# Side-chain replacements in a minibinder for an AMIN-like domain

A phenylalanine projecting from a loop, with a leucine and a proline nearby, gave the target site its most distinctive feature. The target was an AMIN-like domain-containing protein from an Acidimicrobiia bacterium, and the binder was a helical protein of 64 residues. All structures and outcomes reported here were computed, and although plausible, none was verified by experiment.

Target sequence: MRGPVVAVVLAMTMATAACSGSSSKATKASTTTVAIATTSTSALSSTTTAGSTSPVSAAPTQPTAHLVAVRAARQGTSDRVVFEFSDRVPGYKIAYTSERLSDTAGRQVTVTGSATLLVRMESAGGFNLDTGKPTYTGPKQVQPTGTQAVQQLAQVDDFEGVLRWAIGVRGQVGFKVSTLTSPARLAIDVGS

Starting binder sequence: DYLEYLYKRSKKFGFPSLFQLFYNYGDILSDENINKILDYVEDNPDLSKKEILDYFISVVDEVQ

Modelled complex:
Amino acid sequence: MRGPVVAVVLAMTMATAACSGSSSKATKASTTTVAIATTSTSALSSTTTAGSTSPVSAAPTQPTAHLVAVRAARQGTSDRVVFEFSDRVPGYKIAYTSERLSDTAGRQVTVTGSATLLVRMESAGGFNLDTGKPTYTGPKQVQPTGTQAVQQLAQVDDFEGVLRWAIGVRGQVGFKVSTLTSPARLAIDVGS
Amino acid sequence: DYLEYLYKRSKKFGFPSLFQLFYNYGDILSDENINKILDYVEDNPDLSKKEILDYFISVVDEVQ
């Protein structure tokens, strides 16, 4: 490589400057040692893939959005969880929680994983309350295959326009939230 | 069909979202339990939504 390298110092096969007490006689140490800076850093490349563990939110939208599908799969270096809607992406609050999750009837909901990412969607549901028909008829617990961080998804509850799903994760890893169109999707990319 | 019946009764009581509870807890509520709740609400028309929800929860607790 072309390194500037170089340099340096010695001799040190390395008797490094001795550390503290052991005989420091030879400190006429050569001055030629260039400071090697550096690092070829990856600072250049880390701008978009890193997620965060901090909460992410978006304000509620109207009218109520109707969930139609939930899925999760490995996508590149992260696991992608998708909530698909027939109309629009709702408002949401997404955060790791250590609180015990209870559904509308007070039943505890658990998911596999040492950390839980709670997805609270507002003005959303898997029912059309004007027609009395469900819009989401898929499983309320999902065991994804091929994911590395995401271990299980579970519906916490779906009542009166508040829709909550939990994502069980193998640890508190970073995540990133996107919204997509055609069809409307809330996507959560959970680190590696 | 039965879900449409539950929806229409829930709406008649002025609590259209009640049928969501029957759908979501259908793994633990028998039709007998559901009809018990619907009959209770019909027989007690002055109950608030909170009182109805509390009764629903009490039935869920009894069957677990």

That loop phenylalanine, target Phe127, lay against Phe19, Gln20, Tyr23 and Asn24 of the binder's second helix. The same helix reached Phe159 on a target strand and, through Tyr25, the target loop spanning Asp103 to Arg107. Each mutant was built from and compared with the working design, meaning the best sequence found up to that point.

## Ile28Glu/Leu53Glu

Predicted affinity was far lower for Ile28Glu/Leu53Glu, and the starting sequence was kept. Ile28, in a binder loop, had rested against target Arg107, while Leu53 in the fourth helix had grazed target Thr104. The mutant could not be placed reliably on the target, so its contacts were unknown. Burying a carboxylate in place of a hydrocarbon is costly, which may explain the result, but neither replacement was tested alone.

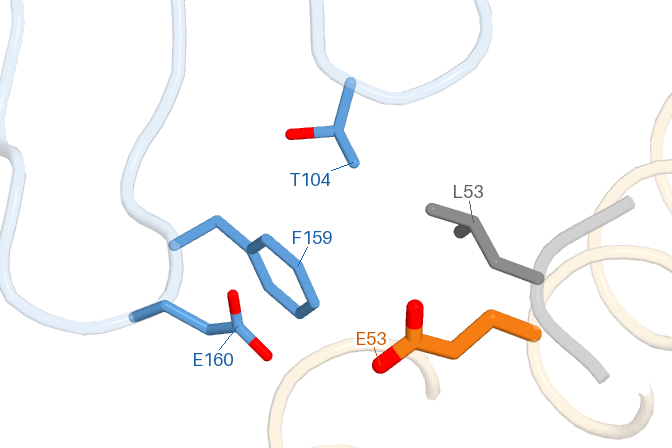
Leu53Glu near target Thr104, Phe159 and Glu160, with the old side chain in gray, the new one in orange and target residues in blue. These views use one predicted model apiece and draw its polar contacts as dashes; the text follows the consensus of the predictions, so the two can differ.

## Leu3Gln/Tyr25Phe

Leu3Gln/Tyr25Phe was predicted to boost binding and became the working design. Gln3, in the first helix, gave up the leucine's contact with target Pro134. Tyr25 had hydrogen-bonded to target Asp103 and the backbone of Thr104 and Ala105. Phe25 lacked the hydroxyl but still lay against these residues and Arg107, suggesting that the ring's fit mattered more than those bonds. Elsewhere, binder Gln20 gained a hydrogen bond to target Asp158, although some packing by binder Phe19, Asn24 and Ile28 was lost. The gain could not be assigned to either replacement.

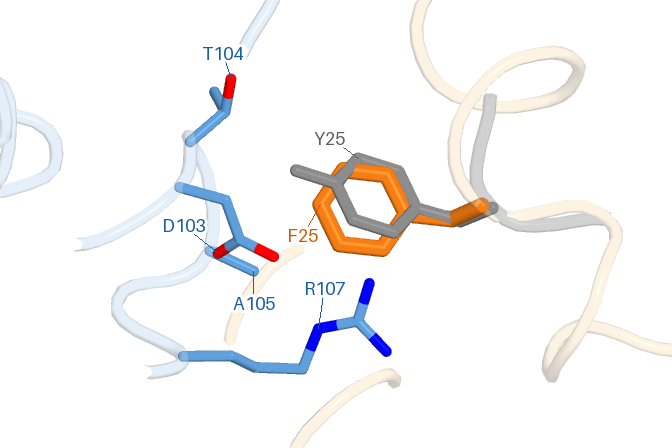
Tyr25Phe beside target Asp103, Thr104, Ala105 and Arg107, with the old binder overlaid on the new pose.

## Ile52Leu

Ile52Leu scored below the working design and was discarded. Neither side chain at this fourth-helix position touched the target consistently, yet binder Ser17 lost contact with target Leu129, and binder Leu53 with target Phe159. The altered branching may have disturbed the binder's own packing and so affected the interface indirectly.

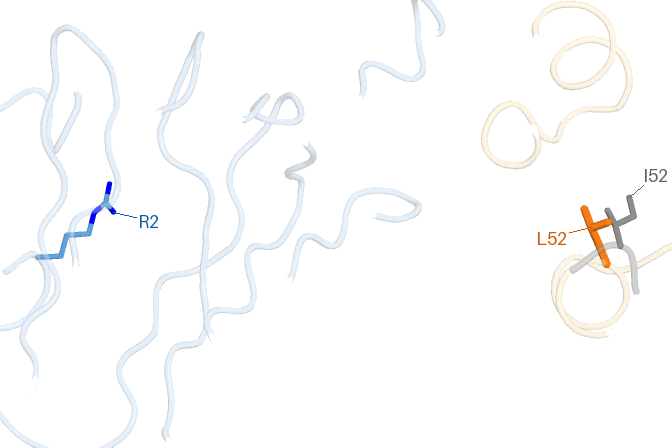
Ile52Leu, shown with target Arg2.

## Leu53Trp

With Leu53Trp, predicted affinity was lower, and leucine was retained. The indole kept the leucine's contact with target Phe159 and also reached Thr104, while binder Asp27 gained a salt bridge to target Arg107. However, binder Leu21 lost its own contact with Thr104. So large a ring may have crowded a neighbor that already served this surface.

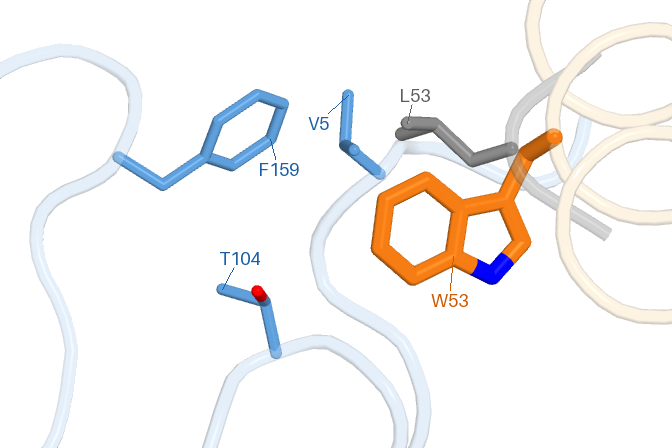
Leu53Trp with target Val5, Thr104 and Phe159.

## Phe25Trp

Phe25Trp was predicted to diminish binding sharply and was not carried forward. Phenylalanine had fitted against target Asp103, Thr104, Ala105 and Arg107, whereas tryptophan retained only Asp103 and Ala105, and the binder shifted on the target. The loop apparently could not accommodate a fused ring in the original arrangement.

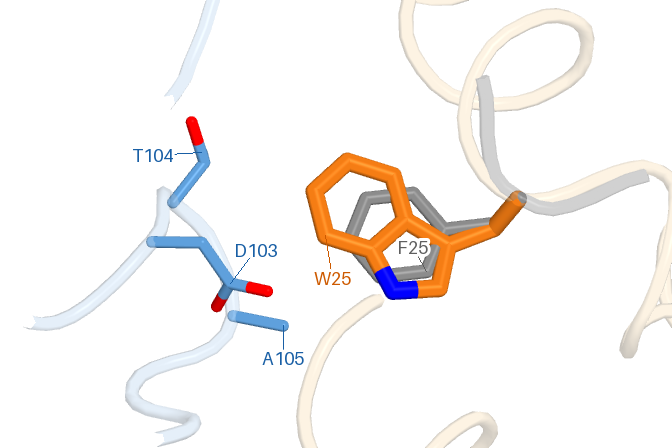
Phe25Trp near target Asp103, Thr104 and Ala105, with the old binder overlaid on the new pose.

## Ile28Val/Asp61Lys

Ile28Val/Asp61Lys scored above the working design and took its place. Val28 brushed target Arg107, much as isoleucine had. In the fourth helix, Asp61 had made no persistent target contact, and Lys61 only just reached target Ala105. These marginal contacts did not explain the improvement, and the two contributions were not separated.

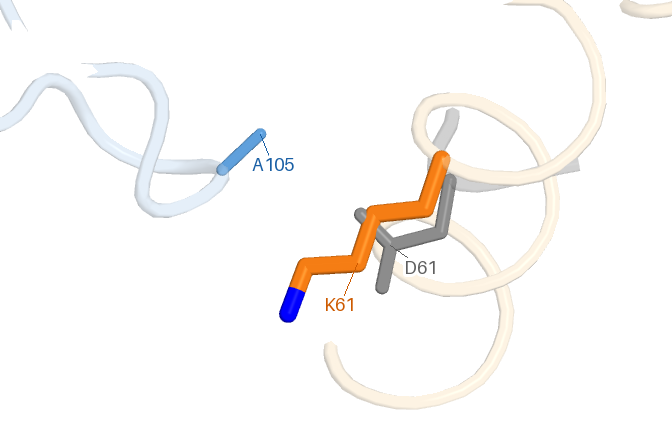
Asp61Lys near target Ala105.

## Phe25Leu/Asp27Glu

Predicted affinity fell with Phe25Leu/Asp27Glu, so neither replacement was kept. Leu25 only skimmed the target loop that the aromatic ring had covered. In the adjoining binder loop, Asp27 had formed a salt bridge with target Arg107, but the longer Glu27 lost it and merely approached target Lys140. Binder Val28 and Val60 settled against Arg107, while binder Tyr23 lost its hydrogen bond to the backbone of target Tyr136. Poorer ring coverage, the broken ion pair or both could have been responsible.

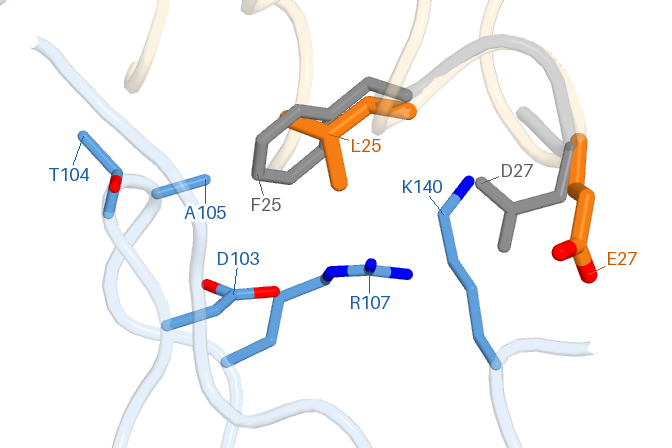
Phe25Leu/Asp27Glu with target Asp103, Thr104, Ala105, Arg107 and Lys140.

## Asn24Trp/Val28Gln

Asn24Trp/Val28Gln scored below the working design and was set aside. Asn24 had hydrogen-bonded to the backbone of target Asp158 and, through its own backbone, to target Lys140. Trp24 kept the Lys140 bond, bonded to Asp158 itself, and lay against both residues as well as target Gly126 and Gln155. Gln28 added a hydrogen bond to target Arg107, while binder Phe19 left target Gly132. The richer contacts did not account for the decline, though covering charged groups with an indole may have carried a desolvation cost.

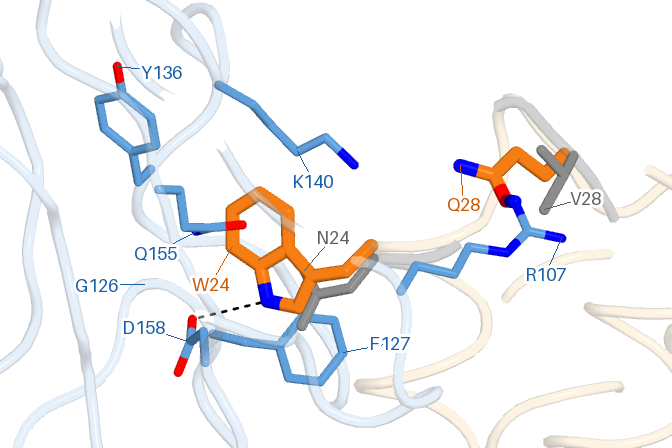
Asn24Trp/Val28Gln with target Arg107, Gly126, Phe127, Tyr136, Lys140, Gln155 and Asp158.

## Phe25Tyr/Leu53Gln

For Phe25Tyr/Leu53Gln, predicted affinity was much lower, and the working design stood. Tyr25 restored the hydrogen bonds to target Asp103 and the backbone of Thr104 and Ala105. Gln53 still met target Phe159, but offered an amide where leucine had offered hydrocarbon. Binder Tyr23 and Asn24 lost their hydrogen bonds to target Tyr136 and Lys140, respectively.

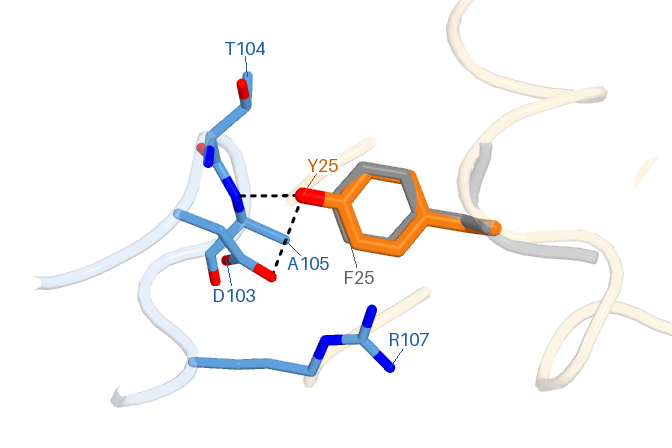
Phe25Tyr beside target Asp103, Thr104, Ala105 and Arg107, with the old binder overlaid on the new pose.

## Phe25Tyr

Phe25Tyr alone scored about level with the working design, and phenylalanine stayed. The hydroxyl made the same bonds to the target loop, and binder Tyr23 again lost its bond to target Tyr136. The new bonds may simply have repaid the cost of removing water from the hydroxyl. This result implicated Gln53 in the preceding decline, plausibly because a flexible polar side chain suited the space beside target Phe159 poorly.

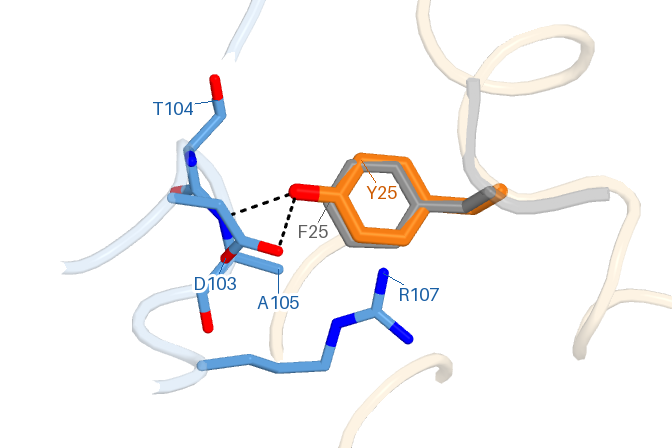
Phe25Tyr with target Asp103, Thr104, Ala105 and Arg107.

## Phe25His/Leu53Tyr

Phe25His/Leu53Tyr left predicted affinity essentially unchanged and was not adopted. His25 kept a flat ring against target Asp103 and Ala105 and hydrogen-bonded to Thr104, Arg107 and the Ala105 backbone. Tyr53 exchanged the leucine's contact with target Phe159 for packing and a backbone hydrogen bond at Thr104. Binder Val28 and Phe56 gained contacts, while Phe19 and Tyr23 lost some. Single rings seemed tolerable at both positions, although one replacement could have offset the other.

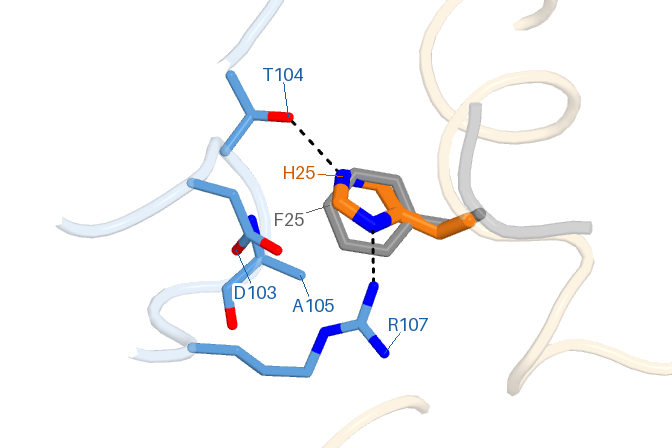
Phe25His with target Asp103, Thr104, Ala105 and Arg107.

## Phe19Ala

Predicted affinity was higher with Phe19Ala, which became the working design. The phenylalanine had lain against target Phe127 and Gly132, whereas alanine scarcely reached Phe127. In the binder's first helix, however, Gln3 now met Phe127 and Tyr7 gained packing against target Leu129. Removing the ring probably made room for that helix to settle against the target loop.

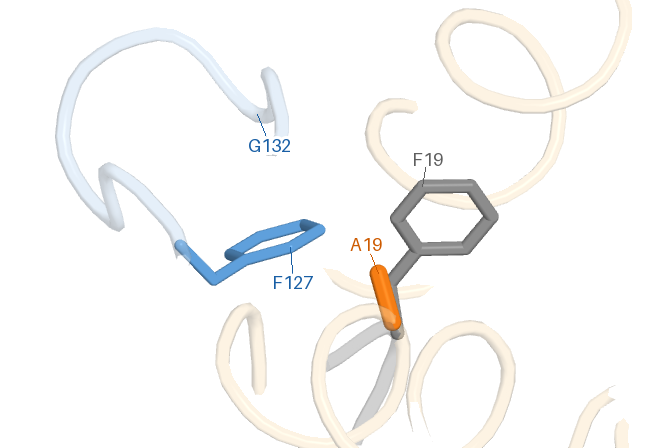
Phe19Ala near target Phe127 and Gly132.

## Asp1Ser/Phe25Tyr

Asp1Ser/Phe25Tyr was predicted neither to boost nor to diminish binding appreciably, and the working design was retained. The binder's terminal Asp1 had only a glancing contact with target Lys133, which serine lost. Tyr25 again bonded to target Asp103 and the neighboring backbone. Since tyrosine had earlier been neutral on its own, the terminal charge probably mattered little.

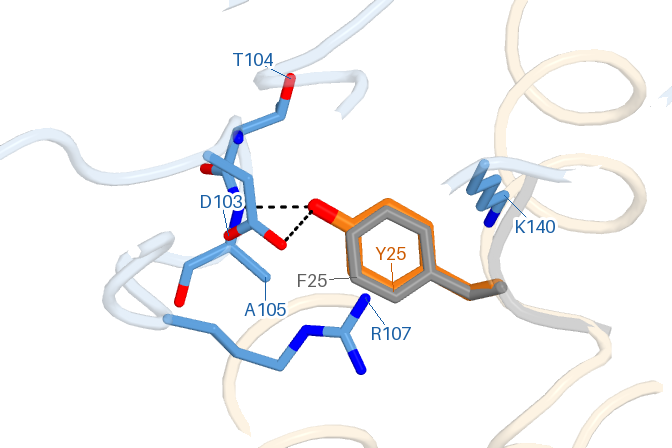
Phe25Tyr with target Asp103, Thr104, Ala105, Arg107 and Lys140.

## Leu53Ile

Leu53Ile scored on a par with the working design, so leucine remained. In this background Leu53 no longer touched the target consistently, whereas isoleucine reached target Phe159. Binder Asn24 traded its backbone hydrogen bond to target Lys140 for packing contact. The similar size and hydrophobicity of the isomers likely made them interchangeable here.

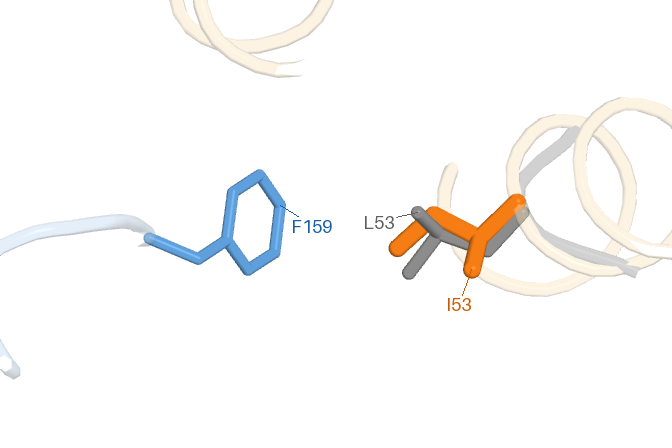
Leu53Ile beside target Phe159.

## Gln20Met/Leu21Met

Gln20Met/Leu21Met was predicted to diminish binding and was not kept. Gln20 had packed against target Phe127, Leu129 and Phe159 while hydrogen-bonding to Asp158 and the backbone of Asp158 and Glu160. Met20 preserved the packing but lost the bonds, and Met21 met target Thr104 and Phe159 as leucine had. Despite new contacts from binder Gln3, Ala19 and Tyr23, binder Phe15 left target Phe159 and binder Lys49 lost its salt bridge to target Glu160. The missing amide was a plausible cause, but was not tested separately.

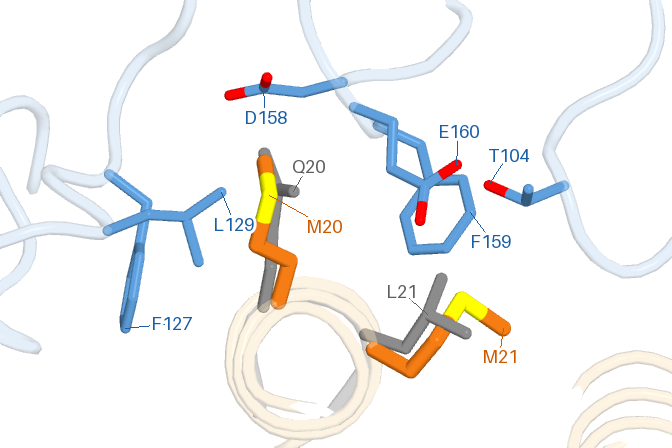
Gln20Met/Leu21Met with target Thr104, Phe127, Leu129, Asp158, Phe159 and Glu160.

## The final design

The best design carried Leu3Gln/Phe19Ala/Tyr25Phe/Ile28Val/Asp61Lys. Its predicted affinity was far higher than that of the starting binder, and its interface was modelled with confidence.

Final binder sequence: DYQEYLYKRSKKFGFPSLAQLFYNFGDVLSDENINKILDYVEDNPDLSKKEILDYFISVVKEVQ

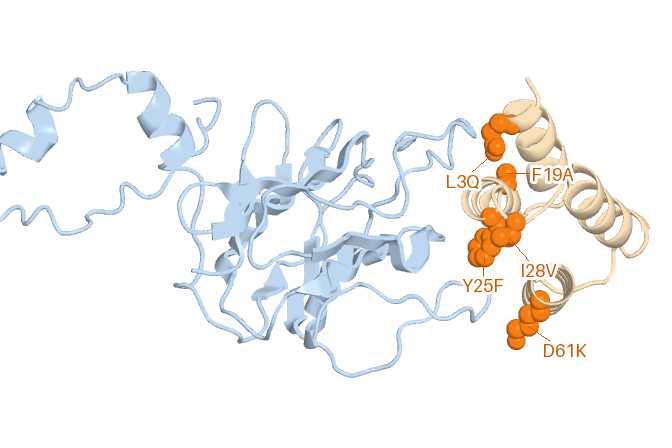
The final complex, with the target in pale blue, the binder in pale orange and side chains that differ from the start as orange spheres.

## What the predictions favored

The binder's second helix carried most of the interface. The predictions favored keeping Gln20, whose amide bonded to target Asp158 and Glu160 amid hydrophobic neighbors, together with Leu21 against target Thr104 and Phe159 and the small, polar Asn24. Position 25 suited a single aromatic ring, phenylalanine or tyrosine, against the target's Asp103 to Arg107 loop. Position 19 did better with alanine than with phenylalanine, and position 53 suited leucine or isoleucine.

Several binder residues that were never varied completed the modelled interface. Tyr7 and Tyr23 combined ring packing with hydrogen bonds to the target backbone, Phe15 met target Phe159, and Ser17 and Lys49 engaged target Glu160. Ile57, Val60 and Gln64 covered target Ala105 and Arg107.

The predictions argued against tryptophan at binder positions 25 and 53, glutamine at 53 and leucine at 52. Glutamate at 28 or 53, tryptophan at 24, glutamine at 28, leucine at 25, glutamate at 27 and methionine at 20 or 21 were also suspect, though each was tested only as part of a pair. Overall, the predictions favored side chains that fitted without crowding their neighbors over those that merely added contacts.